Mutating a minibinder against a CENP-V/GFA domain-containing protein

The site on this CENP-V/GFA domain-containing protein posed a problem of mixed chemistry. It consisted mostly of loops, with aromatic and aliphatic side chains among acidic and polar groups, so a binder had to cover greasy surface while replacing the hydrogen bonds that its polar neighbours made with water. All structures and binding effects here were computed, not measured, and may be mistaken.

Target sequence: MELQGSCHCRAVRFHCKTHSPYPFMRCYCSICRKTAGGGGYTINIMAVADTLTVKGKEFISIYQARLDPKDEHSEPSTTQRLFCKNCGSFLWIFDSNWPDLIHPFASAIDTPLPKPLETIHMMLNYAANWCDIPHGKHEIHYKEYPQLSIEEWHKQHKLWIKD

Starting minibinder, 92 residues: QRLRERLEREELARALAEILAIADPRERSRRFKALKAELAALPGVTVAMPFFHGHPVRPPPDAEEVVELPGAPVYRHGGRTHLYLSPSGRVQ

Predicted complex (target, then binder):
């Protein structure tokens, strides 16, 4: 599936391909909440890094969080969070330990995405107290990380898009 | 039985160290995926592996047999063995 994305000011525009277009996984961690989490969480779409094309690269800056921000001696994350330095929009995540993958924020994707019938809520130990966390048989909660990967979840639900 | 031996801390630590020493990150991530699939097939094992280097995993206060291995904390809690595999080699 082809994805088109942009920052709010449109100085940065990007295109990539995904096998896994369902925005089913909400991350409530403090990094996500504070960088791109207008509702107290973010959603990332797993896409194919080699398919990424970008216009306006000169407007991109990179943020690498410290894993414990209260400890100035804590190690920086290997994860790069890319954002537009003109408007502040966060665009995608990249980590060189997963060189084949790129993770656009769903909020940066302009292409209509399919609606999932099940939502996973992860990293709830870090959620802000004011977040309204949905409950129900289709709302699955994790205090930290889920066992299923994005790929495994799509395949298990028969939602993985083959080439 | 071979899979039970991989849960022994020293053998798991050696397997993780071997995978982390692989210079090619594509091969390293393939080896981590294979290890996750092996561990997930064991009864009484809960294993997770993120797509990027997120927040560290903190064992519950009442967890037992807590060990920090290269790229993973391992602990027992609620009758289960819990693992968090980190391809970055770092969990704190």
């Amino acid at each position: 599936m082809e994805l088109q994305g942009s920052c709010h000011c449109r100085a940065v525009r990007f295109h990539c391909k995904t096998h896994s277009p369902y925005p089913f996984m909400r991350c409530y961690c403090s990094i996500c909440r504070k960088t791109a989490g207008g509702g107290g969480y973010t959603i990332n779409i797993m896409a194919v890094a080699d398919t990424l094309t970008v216009k306006g690269k000169e407007f991109i800056s990179i943020y690498q969080a410290r894993l414990d921000p209260k400890d100035e001696h804590s190690e920086p994350s290997t994860t790069q969070r890319l954002f537009c330095k003109n408007c502040g929009s966060f665009l995608w995540i990249f980590d060189s330990n997963w060189p084949d993958l790129i993770h656009p924020f769903a909020s940066a994707i302009d292409t209509p995405l399919p609606k999932p019938l099940e939502t996973i809520h992860m990293m709830l130990n870090y959620a802000a107290n004011w977040c309204d966390i949905p409950h129900g048989k289709h709302e699955i909660h994790y205090k930290e990380y889920p066992q299923l990967s994005i790929e495994e979840w799509h395949k298990q639900h028969k939602l993985w898009i083959k080439d | 039985q071979r899979l039970r031996e991989r849960l022994e801390r020293e053998e798991l630590a050696r397997a993780l160290a071997e995978i982390l020493a692989i210079a090619d990150p594509r091969e390293r991530s393939r080896r981590f995926k294979a290890l996750k699939a092996e561990l997930a097939a064991l009864p009484g094992v809960t294993v997770a592996m993120p797509f990027f280097h997120g927040h560290p995993v903190r064992p519950p206060p009442d967890a037992e047999e807590v060990v920090e291995l290269p790229g993973a904390p391992v602990y027992r809690h609620g009758g289960r063995t819990h693992l968090y595999l980190s391809p970055s080699g770092r969990v704190q």

Each variant was made from, and compared with, the best design so far, called the reference.

The first mutation, R26K in the binder's third helix, was predicted to be neutral and was not kept. Like arginine, lysine lay against target P99 and D100 and formed a salt bridge with the aspartate, so either cation seemed to serve.

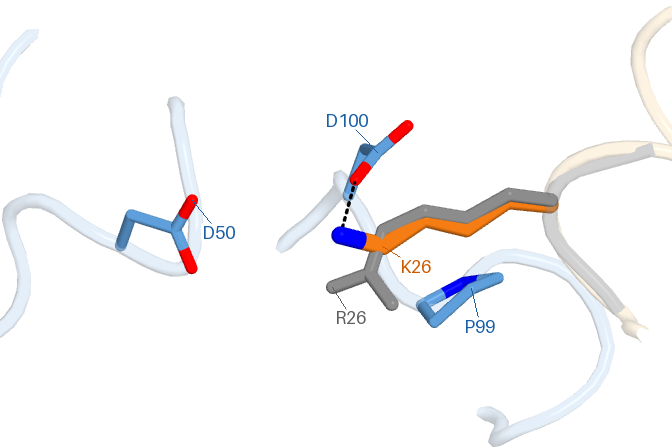
Binder mutation R26K, with the old side chain in gray, the new one in orange and target D50, P99 and D100 in blue. Only one of the repeated predictions is pictured each time, with dashes for its possible hydrogen bonds; the text follows the consensus of the predictions, so the two can differ.

F51I was predicted to strengthen binding and became the reference. From the binder's interface loop, phenylalanine had reached target M46, L101, H103, S149 and I150, whereas the smaller, branched isoleucine sat against target W98 and H103. Binder H53 and V57 also lost contacts. Meeting the tryptophan may have compensated, but the contacts did not clearly explain the gain.

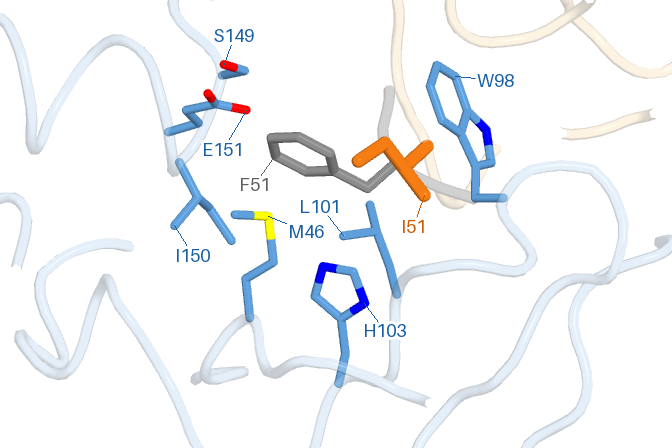
Binder F51I with target M46, W98, L101, H103, S149 and I150.

R28E, in the third helix, ranked far worse and was discarded. Arginine had donated a hydrogen bond to target N97, which glutamate only grazed. The mutation also put a negative charge near the target loop bearing D95 and D100, which may have added repulsion.

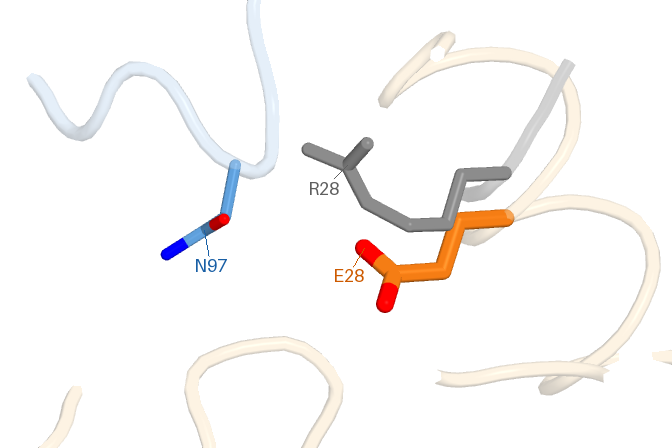
Binder R28E beside target N97.

The loop mutation F52H ranked about level with the reference, which stayed in place. Phenylalanine had rested on target T79, I93 and H103, while the smaller, more polar histidine only brushed target T79 and Y145. A new salt bridge between binder R26 and target D50 may have offset the loss.

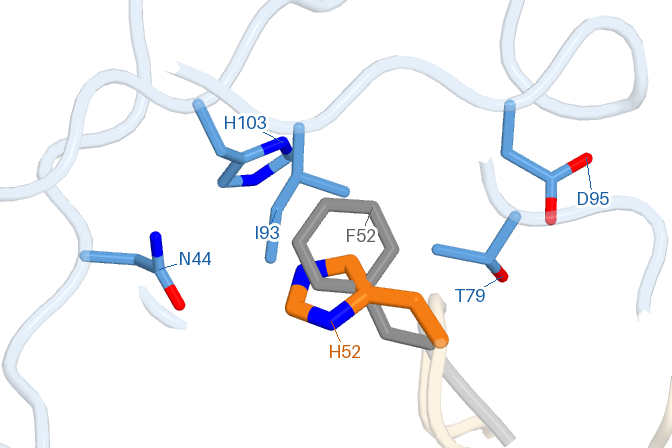
Binder F52H among target N44, T79, I93, D95 and H103.

P25F was predicted to be strongly deleterious and was dropped. The proline, in the third helix, had lain against target P99. The variant could not be placed reliably on the target, so crowding by the larger ring was only a guess at the cause.

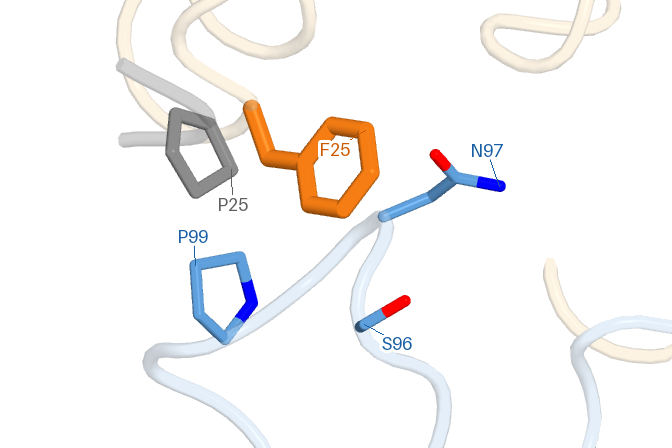
Binder P25F near target S96, N97 and P99.

With R28N, binding was predicted to weaken, and arginine stayed. The short amide made no lasting contact with the target, giving up the hydrogen bond to its N97. Both replacements here lost that bond, and the milder penalty for the uncharged one suggested that reach and charge each mattered.

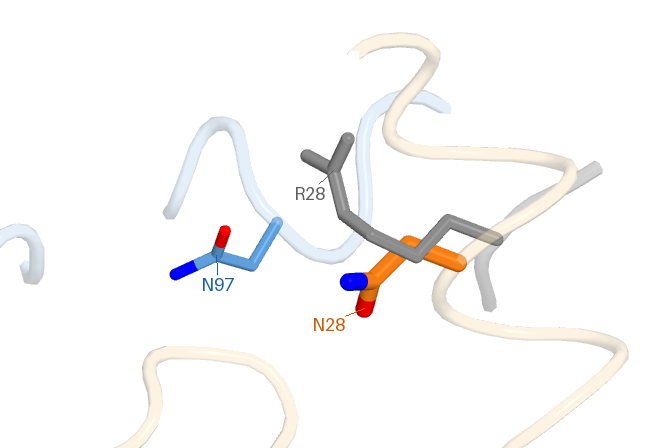
Binder R28N beside target N97.

V47N, in the first strand, ranked far worse and was rejected. Valine had only skimmed target Q147, and asparagine made similarly faint contact with target P146 and Q147. Elsewhere, binder I51 lost its contact with target W98, and binder H55 its hydrogen bonds to target S30. Valine suits strands much better than asparagine does, so it may have been bracing the loop that followed.

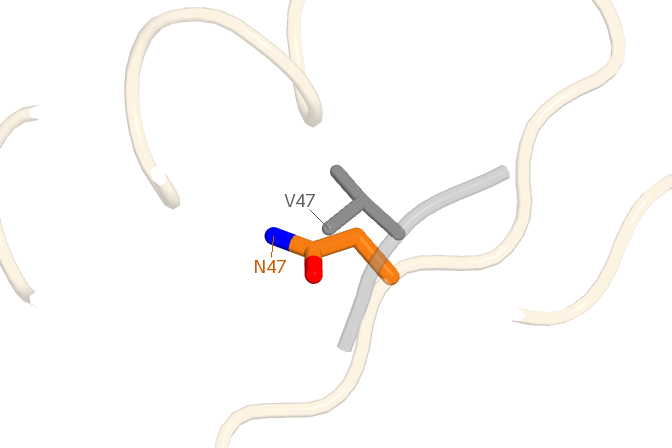
Binder V47N, with no target residue close enough to draw.

H55R was predicted to leave binding about unchanged and was not adopted. The loop histidine had touched target C29, S30, M123 and Y126, hydrogen bonding to both the side chain and backbone of S30. Arginine kept the side-chain bond and lay along target C29, I31 and Y126, apparently a fair exchange.

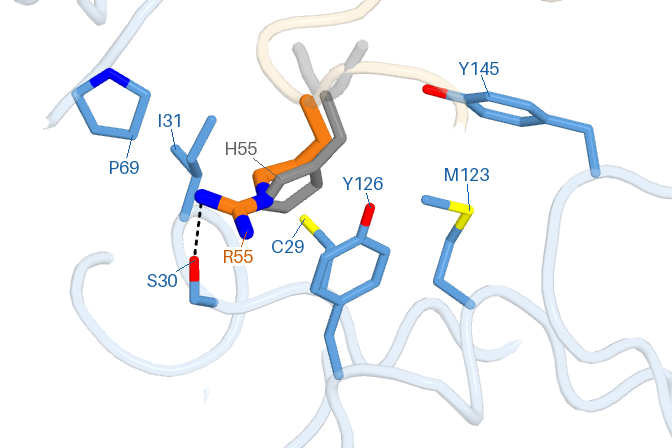
Binder H55R with target C29, S30, I31, M123 and Y126.

In the third helix, K33S was predicted to be neutral, and the reference stood. Lysine had leaned on target W98 and paired with target E151, whereas serine scarcely reached the tryptophan. The salt bridge seemed dispensable, as is common when water competes for the charges.

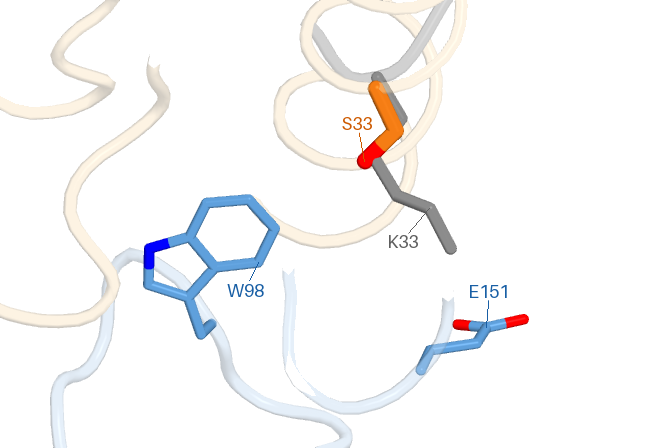
Binder K33S near target W98 and E151.

A turn along that helix, K36R ranked neither better nor worse and was set aside. Both cations hydrogen bonded to the backbone of target Q147 and formed a salt bridge with target E152, so the chemistry hardly changed.

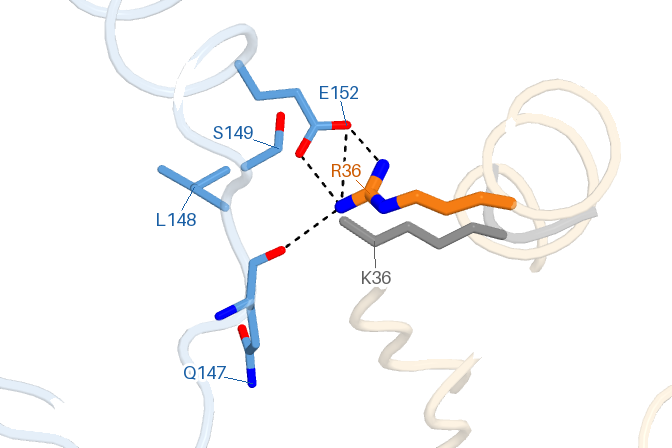
Binder K36R with target Q147, L148, S149 and E152.

M49R was predicted to weaken binding greatly and went no further. The loop methionine had lain against target W98, a good partner for a flexible, nonpolar side chain. No dependable model of the variant complex emerged, although the cost of burying a charge was a plausible cause.

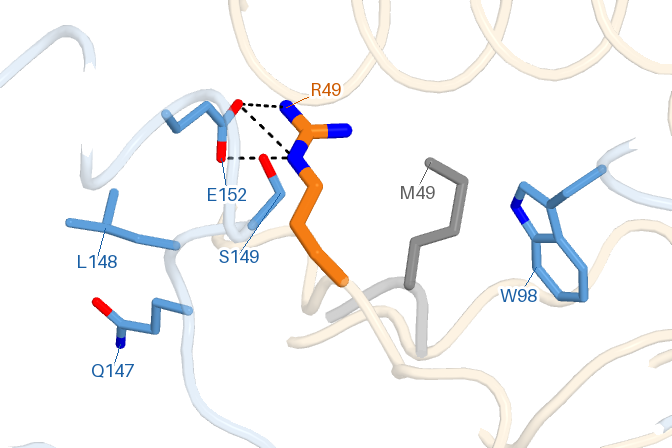
Binder M49R with target W98, Q147, L148, S149 and E152.

H55K ranked about the same as the reference, so histidine remained. Lysine gave up the contacts with target C29 and M123 but still hydrogen bonded to target S30 and touched Y126, while its backbone bonded to target Y145. Histidine, arginine and lysine all shared the S30 and Y126 contacts, which may explain why they were interchangeable.

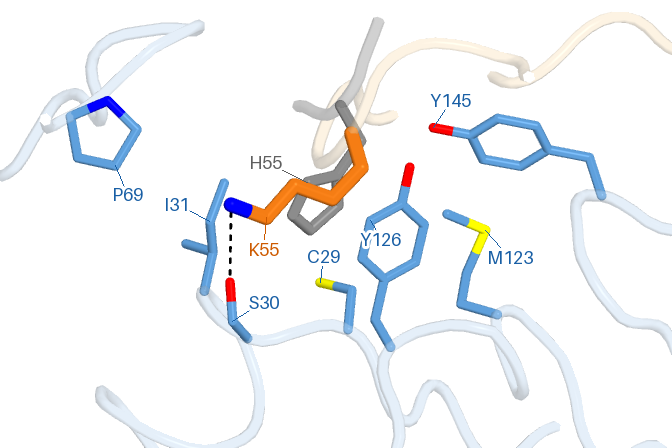
Binder H55K with target C29, S30, M123, Y126 and Y145.

G54A was predicted to be beneficial and joined F51I in the reference. Glycine had made only glancing contact with target I31, R66, L67 and Y145. Alanine settled against target C29, and its backbone hydrogen bonded to target Y145. The methyl group may have filled a small gap, or limited the loop's flexibility.

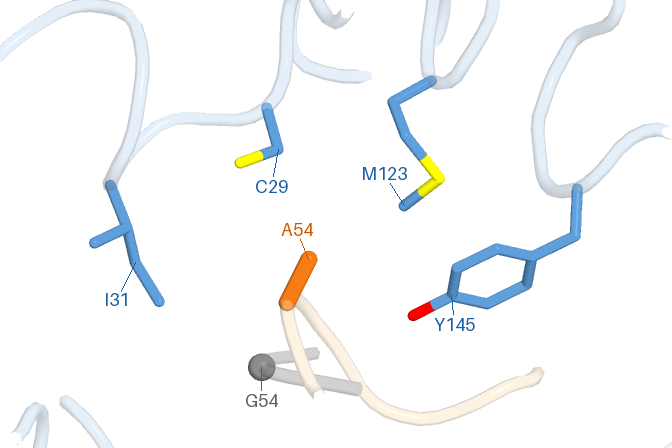
Binder G54A among target C29, I31, M123 and Y145.

The reversion I51F was predicted to be neutral, and isoleucine was retained. Both residues touched target W98, L101 and H103 and made a backbone hydrogen bond to W98, with phenylalanine also reaching target M46 and S149. Isoleucine's earlier advantage thus seemed to depend on context, perhaps because with binder A54 present either residue could engage the tryptophan.

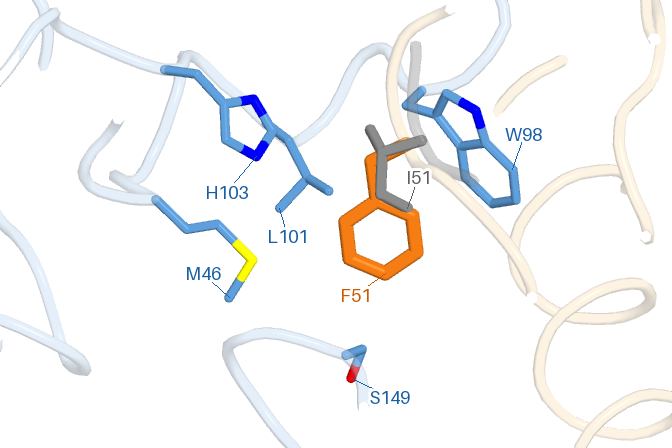
Binder I51F with target M46, W98, L101, H103 and S149.

F52Y left the ranking essentially unchanged and was not carried forward. Tyrosine preserved the ring's contacts with target N44, T79, I93 and H103 and added a hydrogen bond to N44. That bond may merely have repaid the cost of taking a hydroxyl out of water.

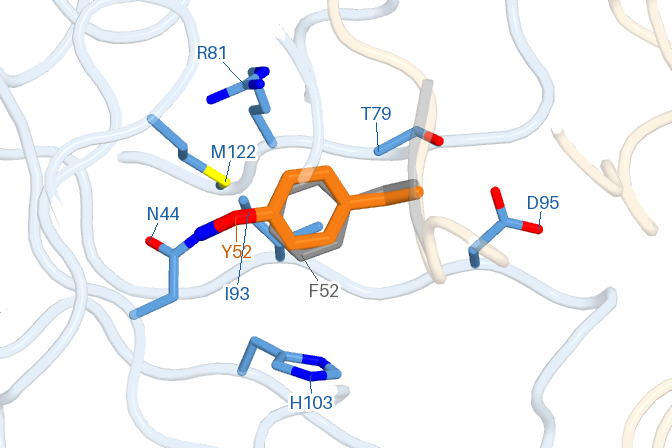
Binder F52Y among target N44, T79, I93 and H103.

P73L, in the third strand, ranked better and entered the reference. Neither residue had a persistent contact with the target. Binder H53 gained a backbone hydrogen bond to target S77, while binder A54 lost its contacts with target C29 and Y145, a trade that did not explain the gain. Proline lacks the amide hydrogen used in strand pairing, so leucine may have steadied the fold.

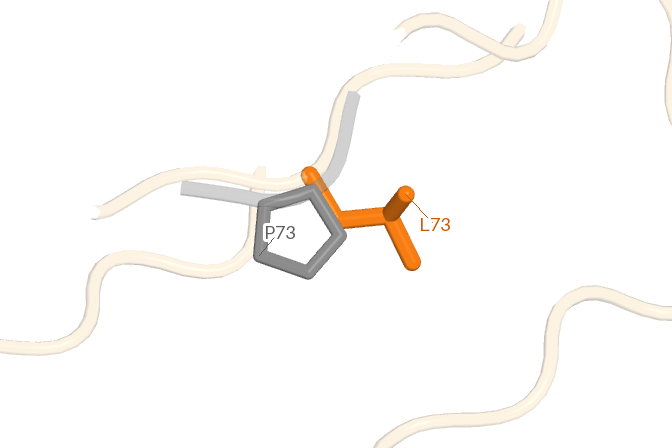
Binder P73L, with no target residue close enough to draw.

The loop mutation R58H was predicted to be neutral and was not taken up. Both residues hydrogen bonded to target E144 through their own backbone, and histidine's additional bond to that glutamate brought no evident benefit.

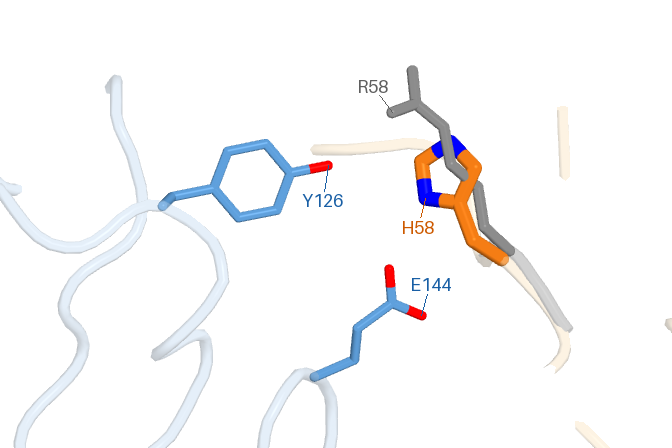
Binder R58H near target Y126 and E144.

The best design overall carried F51I, G54A and P73L. It ranked far better than the start, and its interface was predicted with confidence.

Final sequence: QRLRERLEREELARALAEILAIADPRERSRRFKALKAELAALPGVTVAMPIFHAHPVRPPPDAEEVVELPGALVYRHGGRTHLYLSPSGRVQ

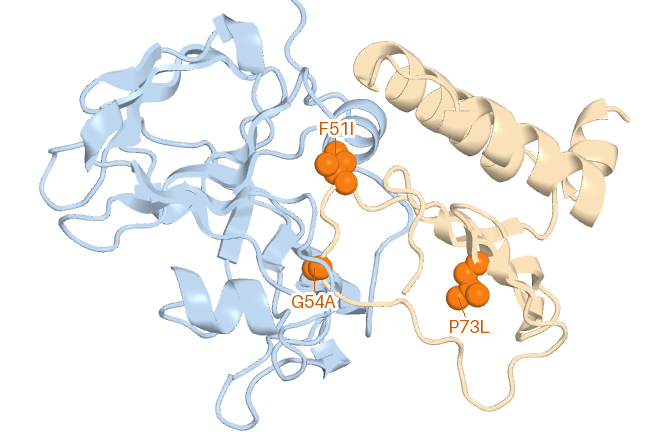
The final complex, with the target in pale blue, the binder in pale orange and the side chains that differ from the start as orange spheres.

The predictions favored a binder whose loop met the target's nonpolar surface with nonpolar side chains: methionine at 49 against target W98, isoleucine or (alongside A54) phenylalanine at 51 against target W98 and H103, and alanine over glycine at 54. Binder position 52 accepted each aromatic ring tried, and 55 accepted each of the hydrogen bond donors that reached target S30. In the binder's third helix, they favored proline at 25 and arginine at 28, facing target P99 and N97, while either cation served at 26 and 36 and the lysine at 33 was expendable. In the supporting strands, valine at 47 and leucine at 73 were preferred despite little or no target contact.

The predictions argued against a bulky ring at binder position 25, an acid or short amide at 28, asparagine at 47 and arginine at 49, and they gave no reward for the extra hydrogen bonds at 52 and 58.